# A nanobody on a DUF4873 domain, mutation by mutation

The surface at stake is mostly the face of a β-sheet, rich in leucine, proline and glycine, bordered by a loop that carries a histidine and an acid. It belongs to a DUF4873 domain-containing protein from an Acidimicrobiia bacterium, and the binder laid across it is a nanobody. Every structure and every binding effect described here is a model's prediction, so experiments could turn out differently.

Target sequence: MSYQGYVRVIGEGGNILDVVEASLGAIDHPGHRWGGTMIVWSGGALDGKTMMVDLEVPGSFRAPALILPGPVSGKQRQVSVLGSGDSPFGS

Starting nanobody: QVQLVESGGGLVQAGDSLTLSCAASGRTSGVGIMGWFRQHPGKEREFVASITTSDGETYYADSVKGRFTISRDDVKNMVYLQMNSLKPEDTAVYYCAAFQPLSPLNPGNLYFYWGQGTQVTVSS

Computed backbone of the complex, before any changes:
Amino acid sequence: MSYQGYVRVIGEGGNILDVVEASLGAIDHPGHRWGGTMIVWSGGALDGKTMMVDLEVPGSFRAPALILPGPVSGKQRQVSVLGSGDSPFGS
Amino acid sequence: QVQLVESGGGLVQAGDSLTLSCAASGRTSGVGIMGWFRQHPGKEREFVASITTSDGETYYADSVKGRFTISRDDVKNMVYLQMNSLKPEDTAVYYCAAFQPLSPLNPGNLYFYWGQGTQVTVSS
């Protein structure tokens, strides 16, 4: 089970930091059942950020995740997602 | 596919320095991020530091900025965490981590690899 599409990235104050394309899937790892990759624009709100956020998949609940800056390609950066708790996409 | 082995943990006093090492082996060419997490007793793992393999950029948790430095030796496939000015609240099991940016269309592949951890204990 997986999700490919846009997500809202929600900051500590409940504010929307960005809306980005994500590829999310199930992970079979202790304490982390889902994760994946987001694509962010260089110079955008999430570029170079390591932080806890909530991710909102359309029509689902907001789920906590850690984001980590990954490789840069052109004007885009891959950002790794390490989800916490229940997966916010088709269980 | 990627194996991570931490070393360098131990018992130290507040104010001391300690260097953790992480040896990576296996199919490491697809790893985009390497880093360190720590787990305090009874708590979930928390982020400490990461290094992006493509450009060497480093990132730190606020609680360790200015005290910890992550570095990577590409030739030896080693990642280091230099921990200075250690505090009792730094006491934790430290885990090395490696992240591959994988498509979820290949669900049999793991996105993340973890070592078994090394204990760091900082006494006051």

Residues are numbered sequentially along each chain, not by an antibody scheme. At the start, the binder's I33 (CDR1) packs against the target's L68, P69 and G70, and F99 (CDR3) also meets L68. In CDR2, T52 hydrogen-bonds to the backbone of P69, while Y59 covers G48, T50 and P69. F112 (CDR3) sits against I27 and L82, and the framework's W114 bonds to H29. Each round mutates the best design so far, the parent.

## G32W, T52W and Y59S

What happens if CDR1 gains a large aromatic at G32W, while CDR2 takes another at T52W and gives one up at Y59S?

This trio is predicted to weaken binding, so the parent stays. T52 gives up a small side chain that bonds to P69's backbone, and Y59 gives up a broad ring over G48, T50 and P69. The model finds no reliable placement for the variant, so its new contacts are unknown. Bulk at 52 and lost ring area at 59 may both hurt, but the round can't separate them.

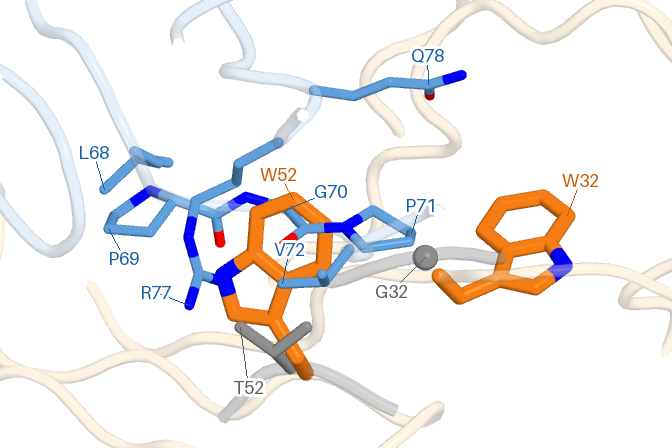
G32W and T52W laid onto the earlier design's pose, near target residues L68, P69, G70, P71, V72, R77 and Q78, with old side chains gray, new ones orange and the target blue. In every panel, a dashed line is a polar contact in that particular model; the text goes by what most predictions agree on, which may be fewer bonds.

## I33W and F99L

Can the aromatic group move from CDR3 to CDR1, with I33W and F99L together?

The swap is predicted to weaken binding, and the parent is kept. In the parent, I33 packs on L68, P69 and G70, and F99 shares L68. No trustworthy pose emerges for the pair. One inference is that the larger W33 doesn't fit where isoleucine sat, though the loss of the ring at 99 could matter as much.

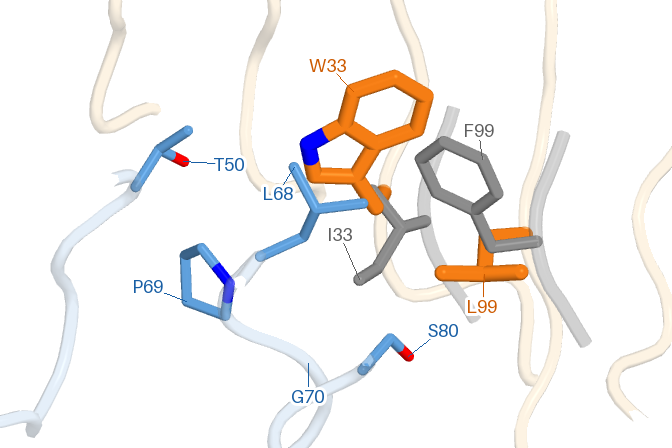
I33W and F99L near target residues T50, L68, P69, G70 and S80.

## Q100R

What does a positive charge do in CDR3, at Q100R?

This single mutation is predicted to strengthen binding, and R100 joins the parent. The contacts don't explain why: neither Q100 nor R100 holds a steady contact with the target.

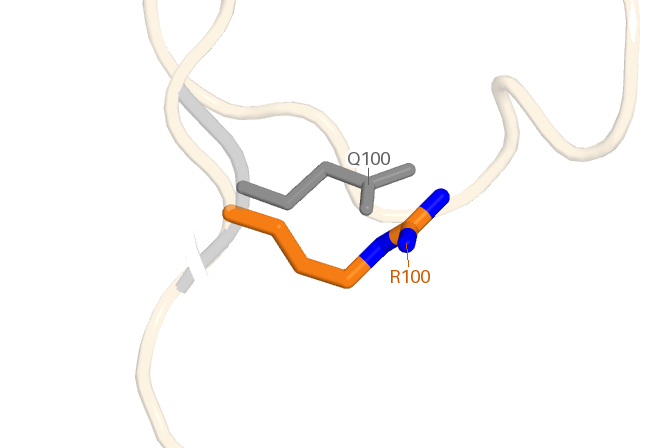
Q100R in CDR3, with no target residue close enough to be drawn.

## I33Q and F99W

Should the two residues around L68 become more polar, through I33Q in CDR1 and F99W in CDR3?

Together they are predicted to strengthen binding, and both are carried forward. Q33 bonds to P69's backbone and to S80 while still packing on G70, and W99 also bonds to S80. The whole pose shifts: Y59 now reaches R77, but T52 loses its bond to P69's backbone. A plausible reading is that side chains able to hydrogen-bond suit this strand edge better than purely greasy ones, though neither mutation is tested alone.

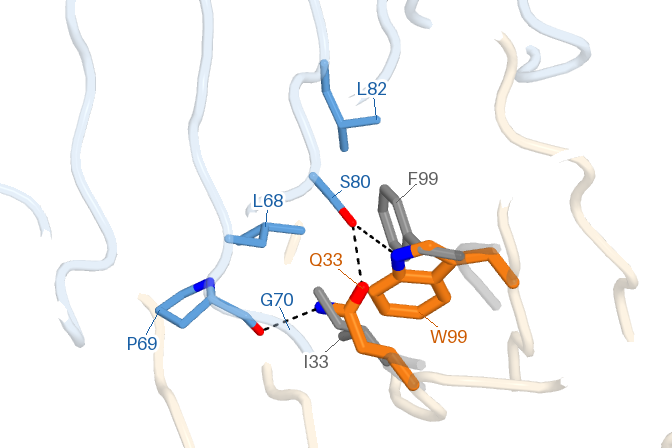
I33Q and F99W near target residues L68, P69, G70, S80 and L82.

## Q33I, W99L and Y111K

What if both positions turn greasy again, with Q33I and W99L, while CDR3 gains a charge at Y111K?

The set is predicted to weaken binding by a large margin, and the parent stands. Q33 and W99 both bond to S80 in the parent, and neither isoleucine nor leucine has a side chain that can do so. That loss is a likely contributor. With no dependable pose, the part played by K111 stays open; Y111 had no steady contact to lose.

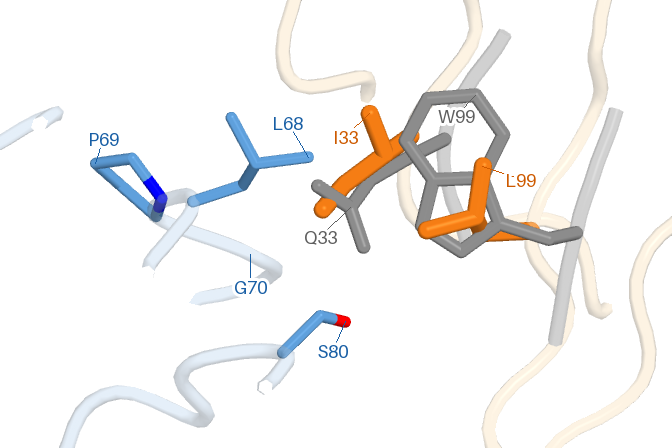
Q33I and W99L near target residues L68, P69, G70 and S80.

## Y59F and Y111K

How does Y111K behave beside a different partner, Y59F in CDR2?

This pair is predicted to strengthen binding, and both mutations enter the parent. K111 forms a salt bridge with the target's D28, a natural match of opposite charges. F59 keeps the packing on G48 and P69 but drops the tyrosine's bond to R77. The new salt bridge may outweigh that loss, although the pair isn't split.

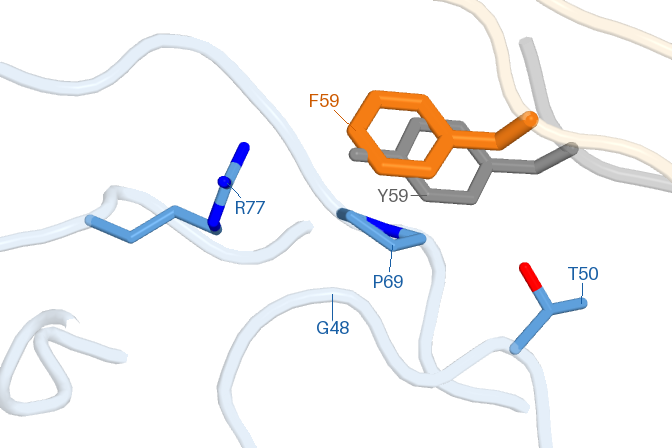
Y59F near target residues G48, T50, P69 and R77.

## G32F, D55G and F59Y

Does it help to restore the hydroxyl at F59Y while changing two neighboring loops with G32F and D55G?

The combination is predicted to weaken binding, so none of it is kept. Y59 does recover its bond to R77 and still packs on G48 and P69. Positions 32 and 55 have no steady contact before or after, while P107's backbone loses its bond to T37. That loss may contribute, but the contacts don't settle the matter.

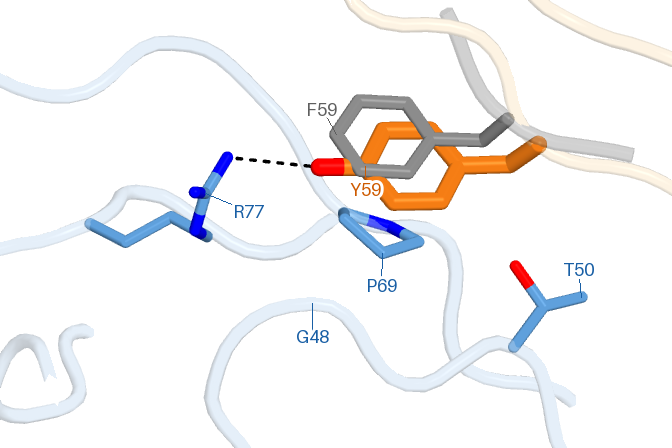
F59Y near target residues G48, T50, P69 and R77.

## Q33N, F59W and G108N

Would a shorter amide at Q33N work alongside a bigger ring at F59W and a new side chain at G108N?

Binding is predicted to weaken, and the parent remains. N33 only grazes the strand where Q33 made firm bonds to P69's backbone and S80, probably because its side chain is shorter. W59 and N108 actually add contacts, to R77 and to S23 and L24, but K111 loses its salt bridge with D28. Extra contacts in one place don't guarantee a better whole.

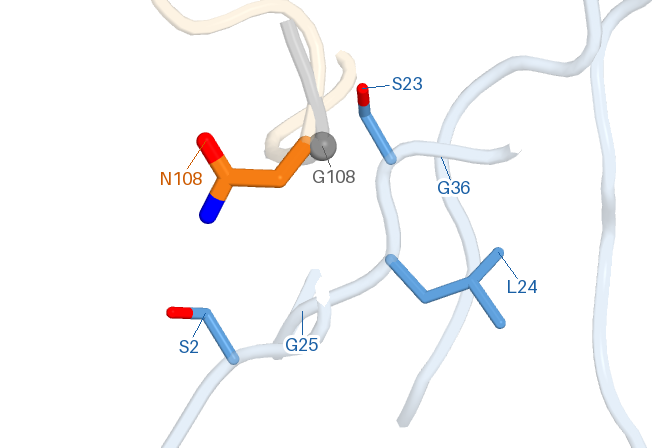
G108N near target residues S2, S23, L24, G25 and G36.

## F59K, G108S and L110H

Can three contact positions accept polar replacements at once: F59K, G108S and L110H?

This trio is predicted to weaken binding greatly, and the parent holds. F59 had packed on G48 and P69, and L110 on I27 and G36, while G108 and L110 paired backbone to backbone with G25 and D28. No firm pose replaces these. Trading greasy side chains for polar ones at 59 and 110 is a reasonable suspect, but the three aren't separated.

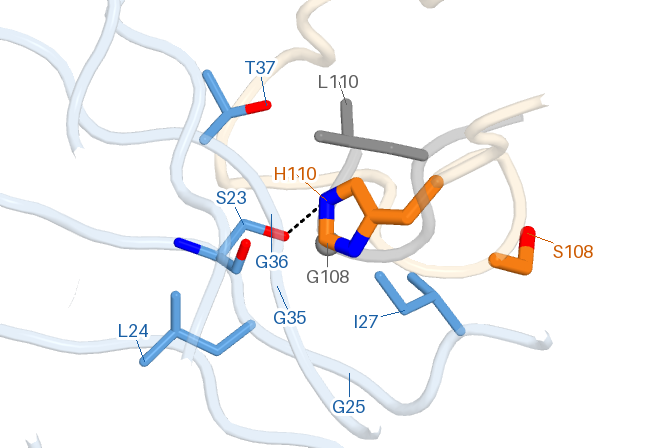
G108S and L110H near target residues S23, L24, G25, I27, G35, G36 and T37.

## F112L

Is any greasy side chain enough at the base of CDR3, or does F112L change matters?

This lone mutation is predicted to weaken binding by a wide margin, so F112 stays. Its ring packs on D28, H29 and L82. Leucine is still hydrophobic but smaller and not aromatic, which suggests that the ring itself matters here. The variant's own contacts can't be read with confidence.

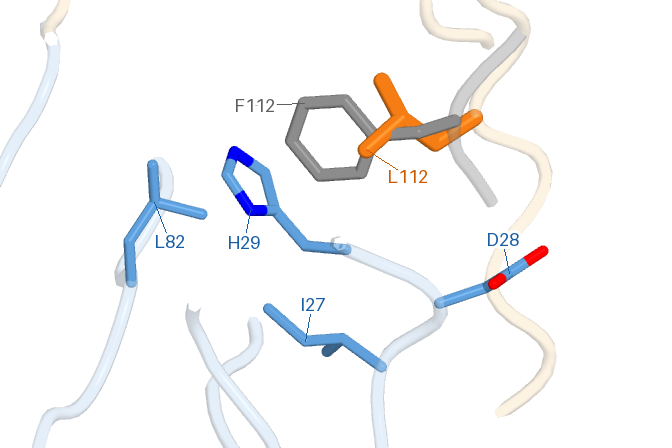
F112L laid onto the earlier design's pose, near target residues I27, D28, H29 and L82.

## Q33Y, P107T and N109H

What if CDR1 gets a ring with a hydroxyl, Q33Y, while CDR3 takes P107T and N109H?

Binding is predicted to stay about the same, and the parent is retained. Y33 packs on G70, P71 and S80 and bonds to Q78 and S80, but gives up the bond to P69's backbone. T107 loses P107's contacts with S23 and T37, and H109 trades a bond to A26's backbone for packing on G25, A26 and I27. Gains and losses may simply offset each other.

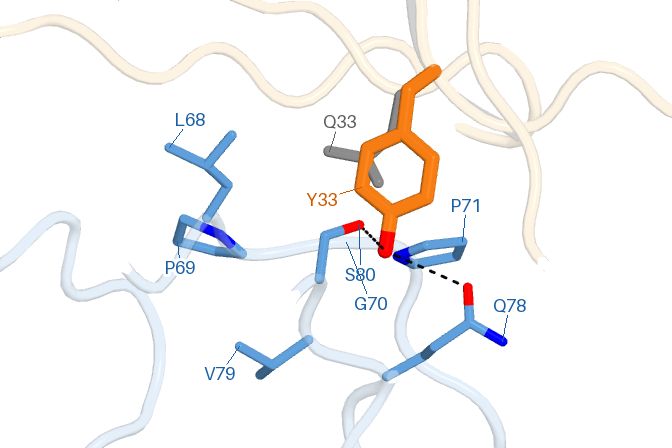
Q33Y near target residues L68, P69, G70, P71, Q78, V79 and S80.

## G108S and F112Q

Could a polar side chain serve at F112Q, paired with G108S?

The pair is predicted to weaken binding strongly, and the parent is unchanged. F112's packing on D28, H29 and L82 is at stake, as is G108's backbone pairing with G25. Glutamine has no ring and is polar, so it is probably a poor stand-in beside L82. G108S may add to the damage, and no clear pose is available to judge it.

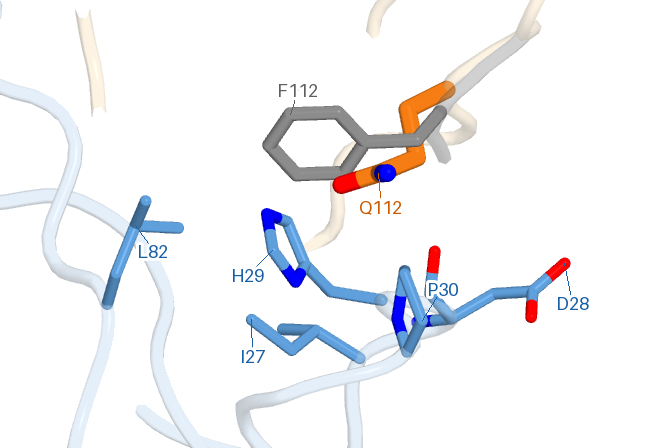
F112Q laid onto the earlier design's pose, near target residues I27, D28, H29, P30 and L82.

## F59N and G108F

What follows when one ring leaves CDR2 at F59N and another arrives in CDR3 at G108F?

Binding is predicted to weaken markedly, and neither mutation is kept. Yet the contact map looks fuller: F108 packs on S2, S23, L24 and G25, and N59 bonds to T50 while still touching P69. Only the packing on G48 goes. Polar N59 may suit this patch less well than phenylalanine, but the contacts leave the size of the drop unexplained.

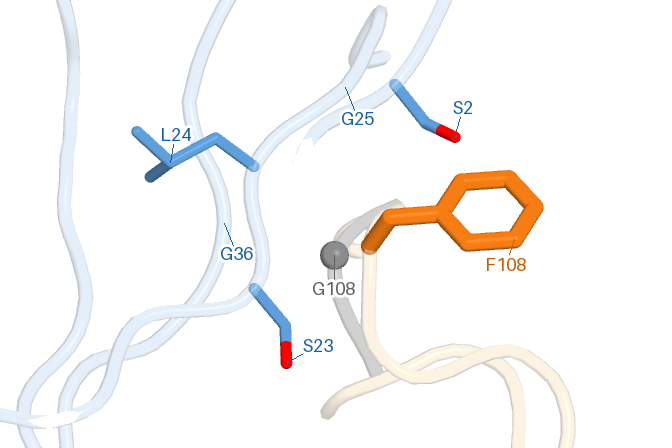
G108F near target residues S2, S23, L24, G25 and G36.

## Q33W and P101Y

Can CDR1 now take tryptophan, Q33W, with P101Y added in CDR3?

As a pair, they are predicted to weaken binding severely, and the parent carries on. W33 keeps the bond to P69's backbone and packs on G70 and P71, but the bond to S80 disappears. Y101 packs on T37, while P107's backbone bond to T37 and L110's packing on I27 are lost. Two bulky rings arriving together may disturb CDR3, though the blame can't be assigned.

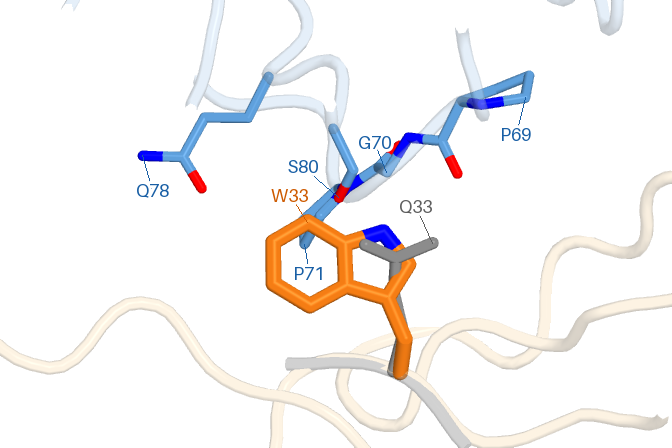
Q33W near target residues P69, G70, P71, Q78 and S80.

## Q33W, F59Y and W99L

Does the same Q33W do better with F59Y and W99L?

This version is predicted to weaken binding heavily, leaving the parent in place. Q33 and W99 both bond to S80 in the parent, and leucine at 99 cannot. That may be part of the cost, but without a settled pose the three mutations can't be told apart.

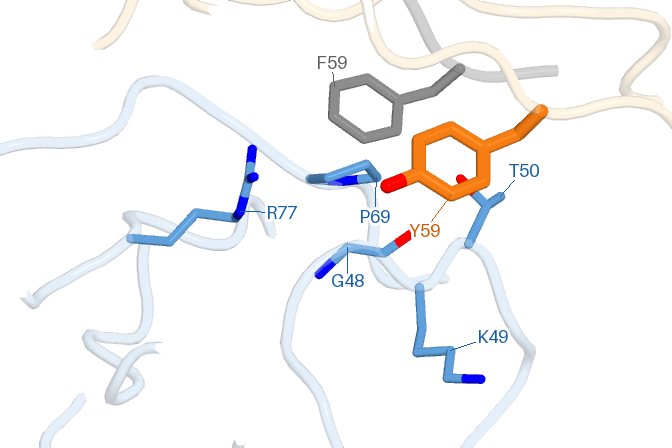
F59Y near target residues G48, K49, T50, P69 and R77.

## G32Q, Q33W and G108L

What if Q33W comes with a polar neighbor, G32Q, and a greasy residue in CDR3, G108L?

Here the trio is predicted to strengthen binding, and all three are carried forward. W33 keeps its bond to P69's backbone and spreads across P69, G70, P71, Q78, V79 and S80. Q32 packs on P71, and L108 packs on A26, I27 and D28. N109 also gains bonds to S23, while G108's backbone pairing with G25 is lost. The broad tryptophan contact probably helps, but the credit belongs to the group.

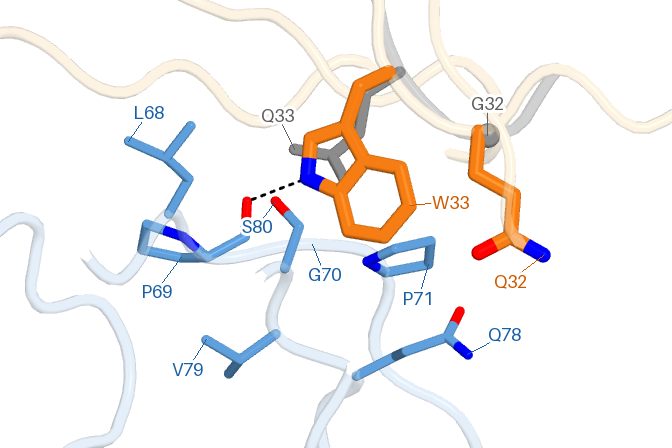
G32Q and Q33W near target residues L68, P69, G70, P71, Q78, V79 and S80.

## Q32R, S54N and P107G

Can longer polar side chains at Q32R and S54N improve the edge near P71, with P107G in CDR3?

They are predicted to strengthen binding, and all three join the design. R32 keeps the packing on P71 and adds a bond to Q78, while N54 packs on P71, which S54 scarcely reached. Position 107 only brushes A26 either way. Longer reach at 32 and 54 is the likely reason, with their shares unresolved.

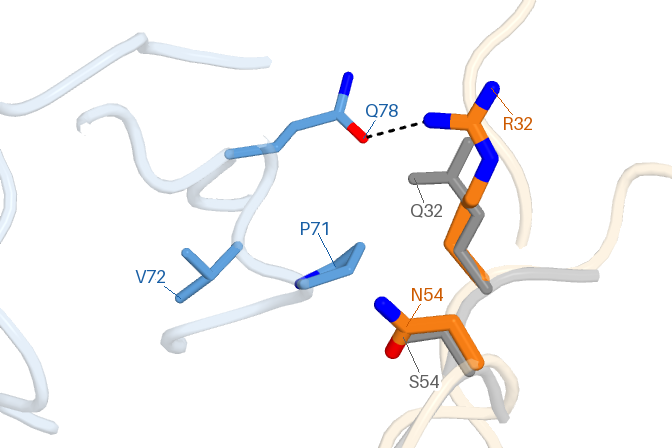
Q32R and S54N near target residues P71, V72 and Q78.

## The design that results

The best design overall is the one from this round, predicted to bind far more strongly than the start. It carries R32, W33, N54, F59, W99, R100, G107, L108 and K111.

Final nanobody: QVQLVESGGGLVQAGDSLTLSCAASGRTSGVRWMGWFRQHPGKEREFVASITTNDGETFYADSVKGRFTISRDDVKNMVYLQMNSLKPEDTAVYYCAAWRPLSPLNGLNLKFYWGQGTQVTVSS

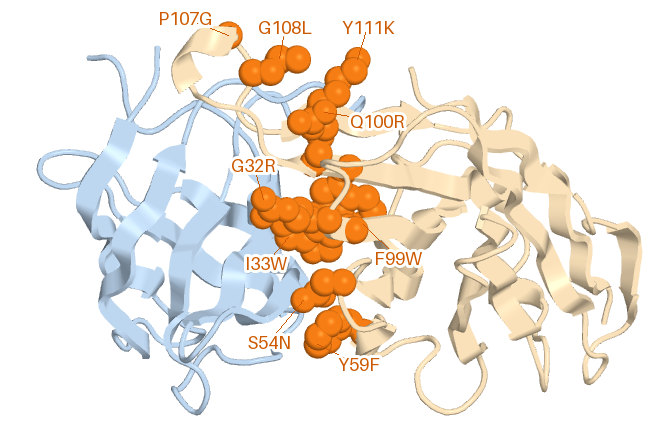
The whole final complex, with the target pale blue, the binder pale orange and the side chains that differ from the start shown as orange spheres.

## What this target wants from a binder

Along the strands from P69 to P71 and Q78 to S80, the predictions favor a side chain at 33 that both packs and hydrogen-bonds. Glutamine serves, and tryptophan does so only in the company of Q32 and L108; in three other combinations it accompanies weaker binding. Shortening to asparagine looks unwise. At 32, long polar residues accompany gains, whereas W and F accompany losses. At 99, tryptophan bonds to S80, and leucine appears only in weakened sets.

Over G48 and P69, position 59 favors phenylalanine. Tyrosine's extra bond to R77 brings no clear benefit, and S, N, K and W all appear in weakened groups, though never alone.

Around the loop from S23 to H29, the clearest lesson is to keep F112, since even leucine alone is predicted to cost a great deal. K111 suits the acid D28, L110 offers greasy packing on I27, and N109 bonds to S23. At 108, leucine accompanies a gain, while N, S and F accompany losses. R100 is favored too, for reasons the contacts don't show.

Above all, the predictions favor judging a mutation with its neighbors, because more contacts alone don't ensure stronger predicted binding.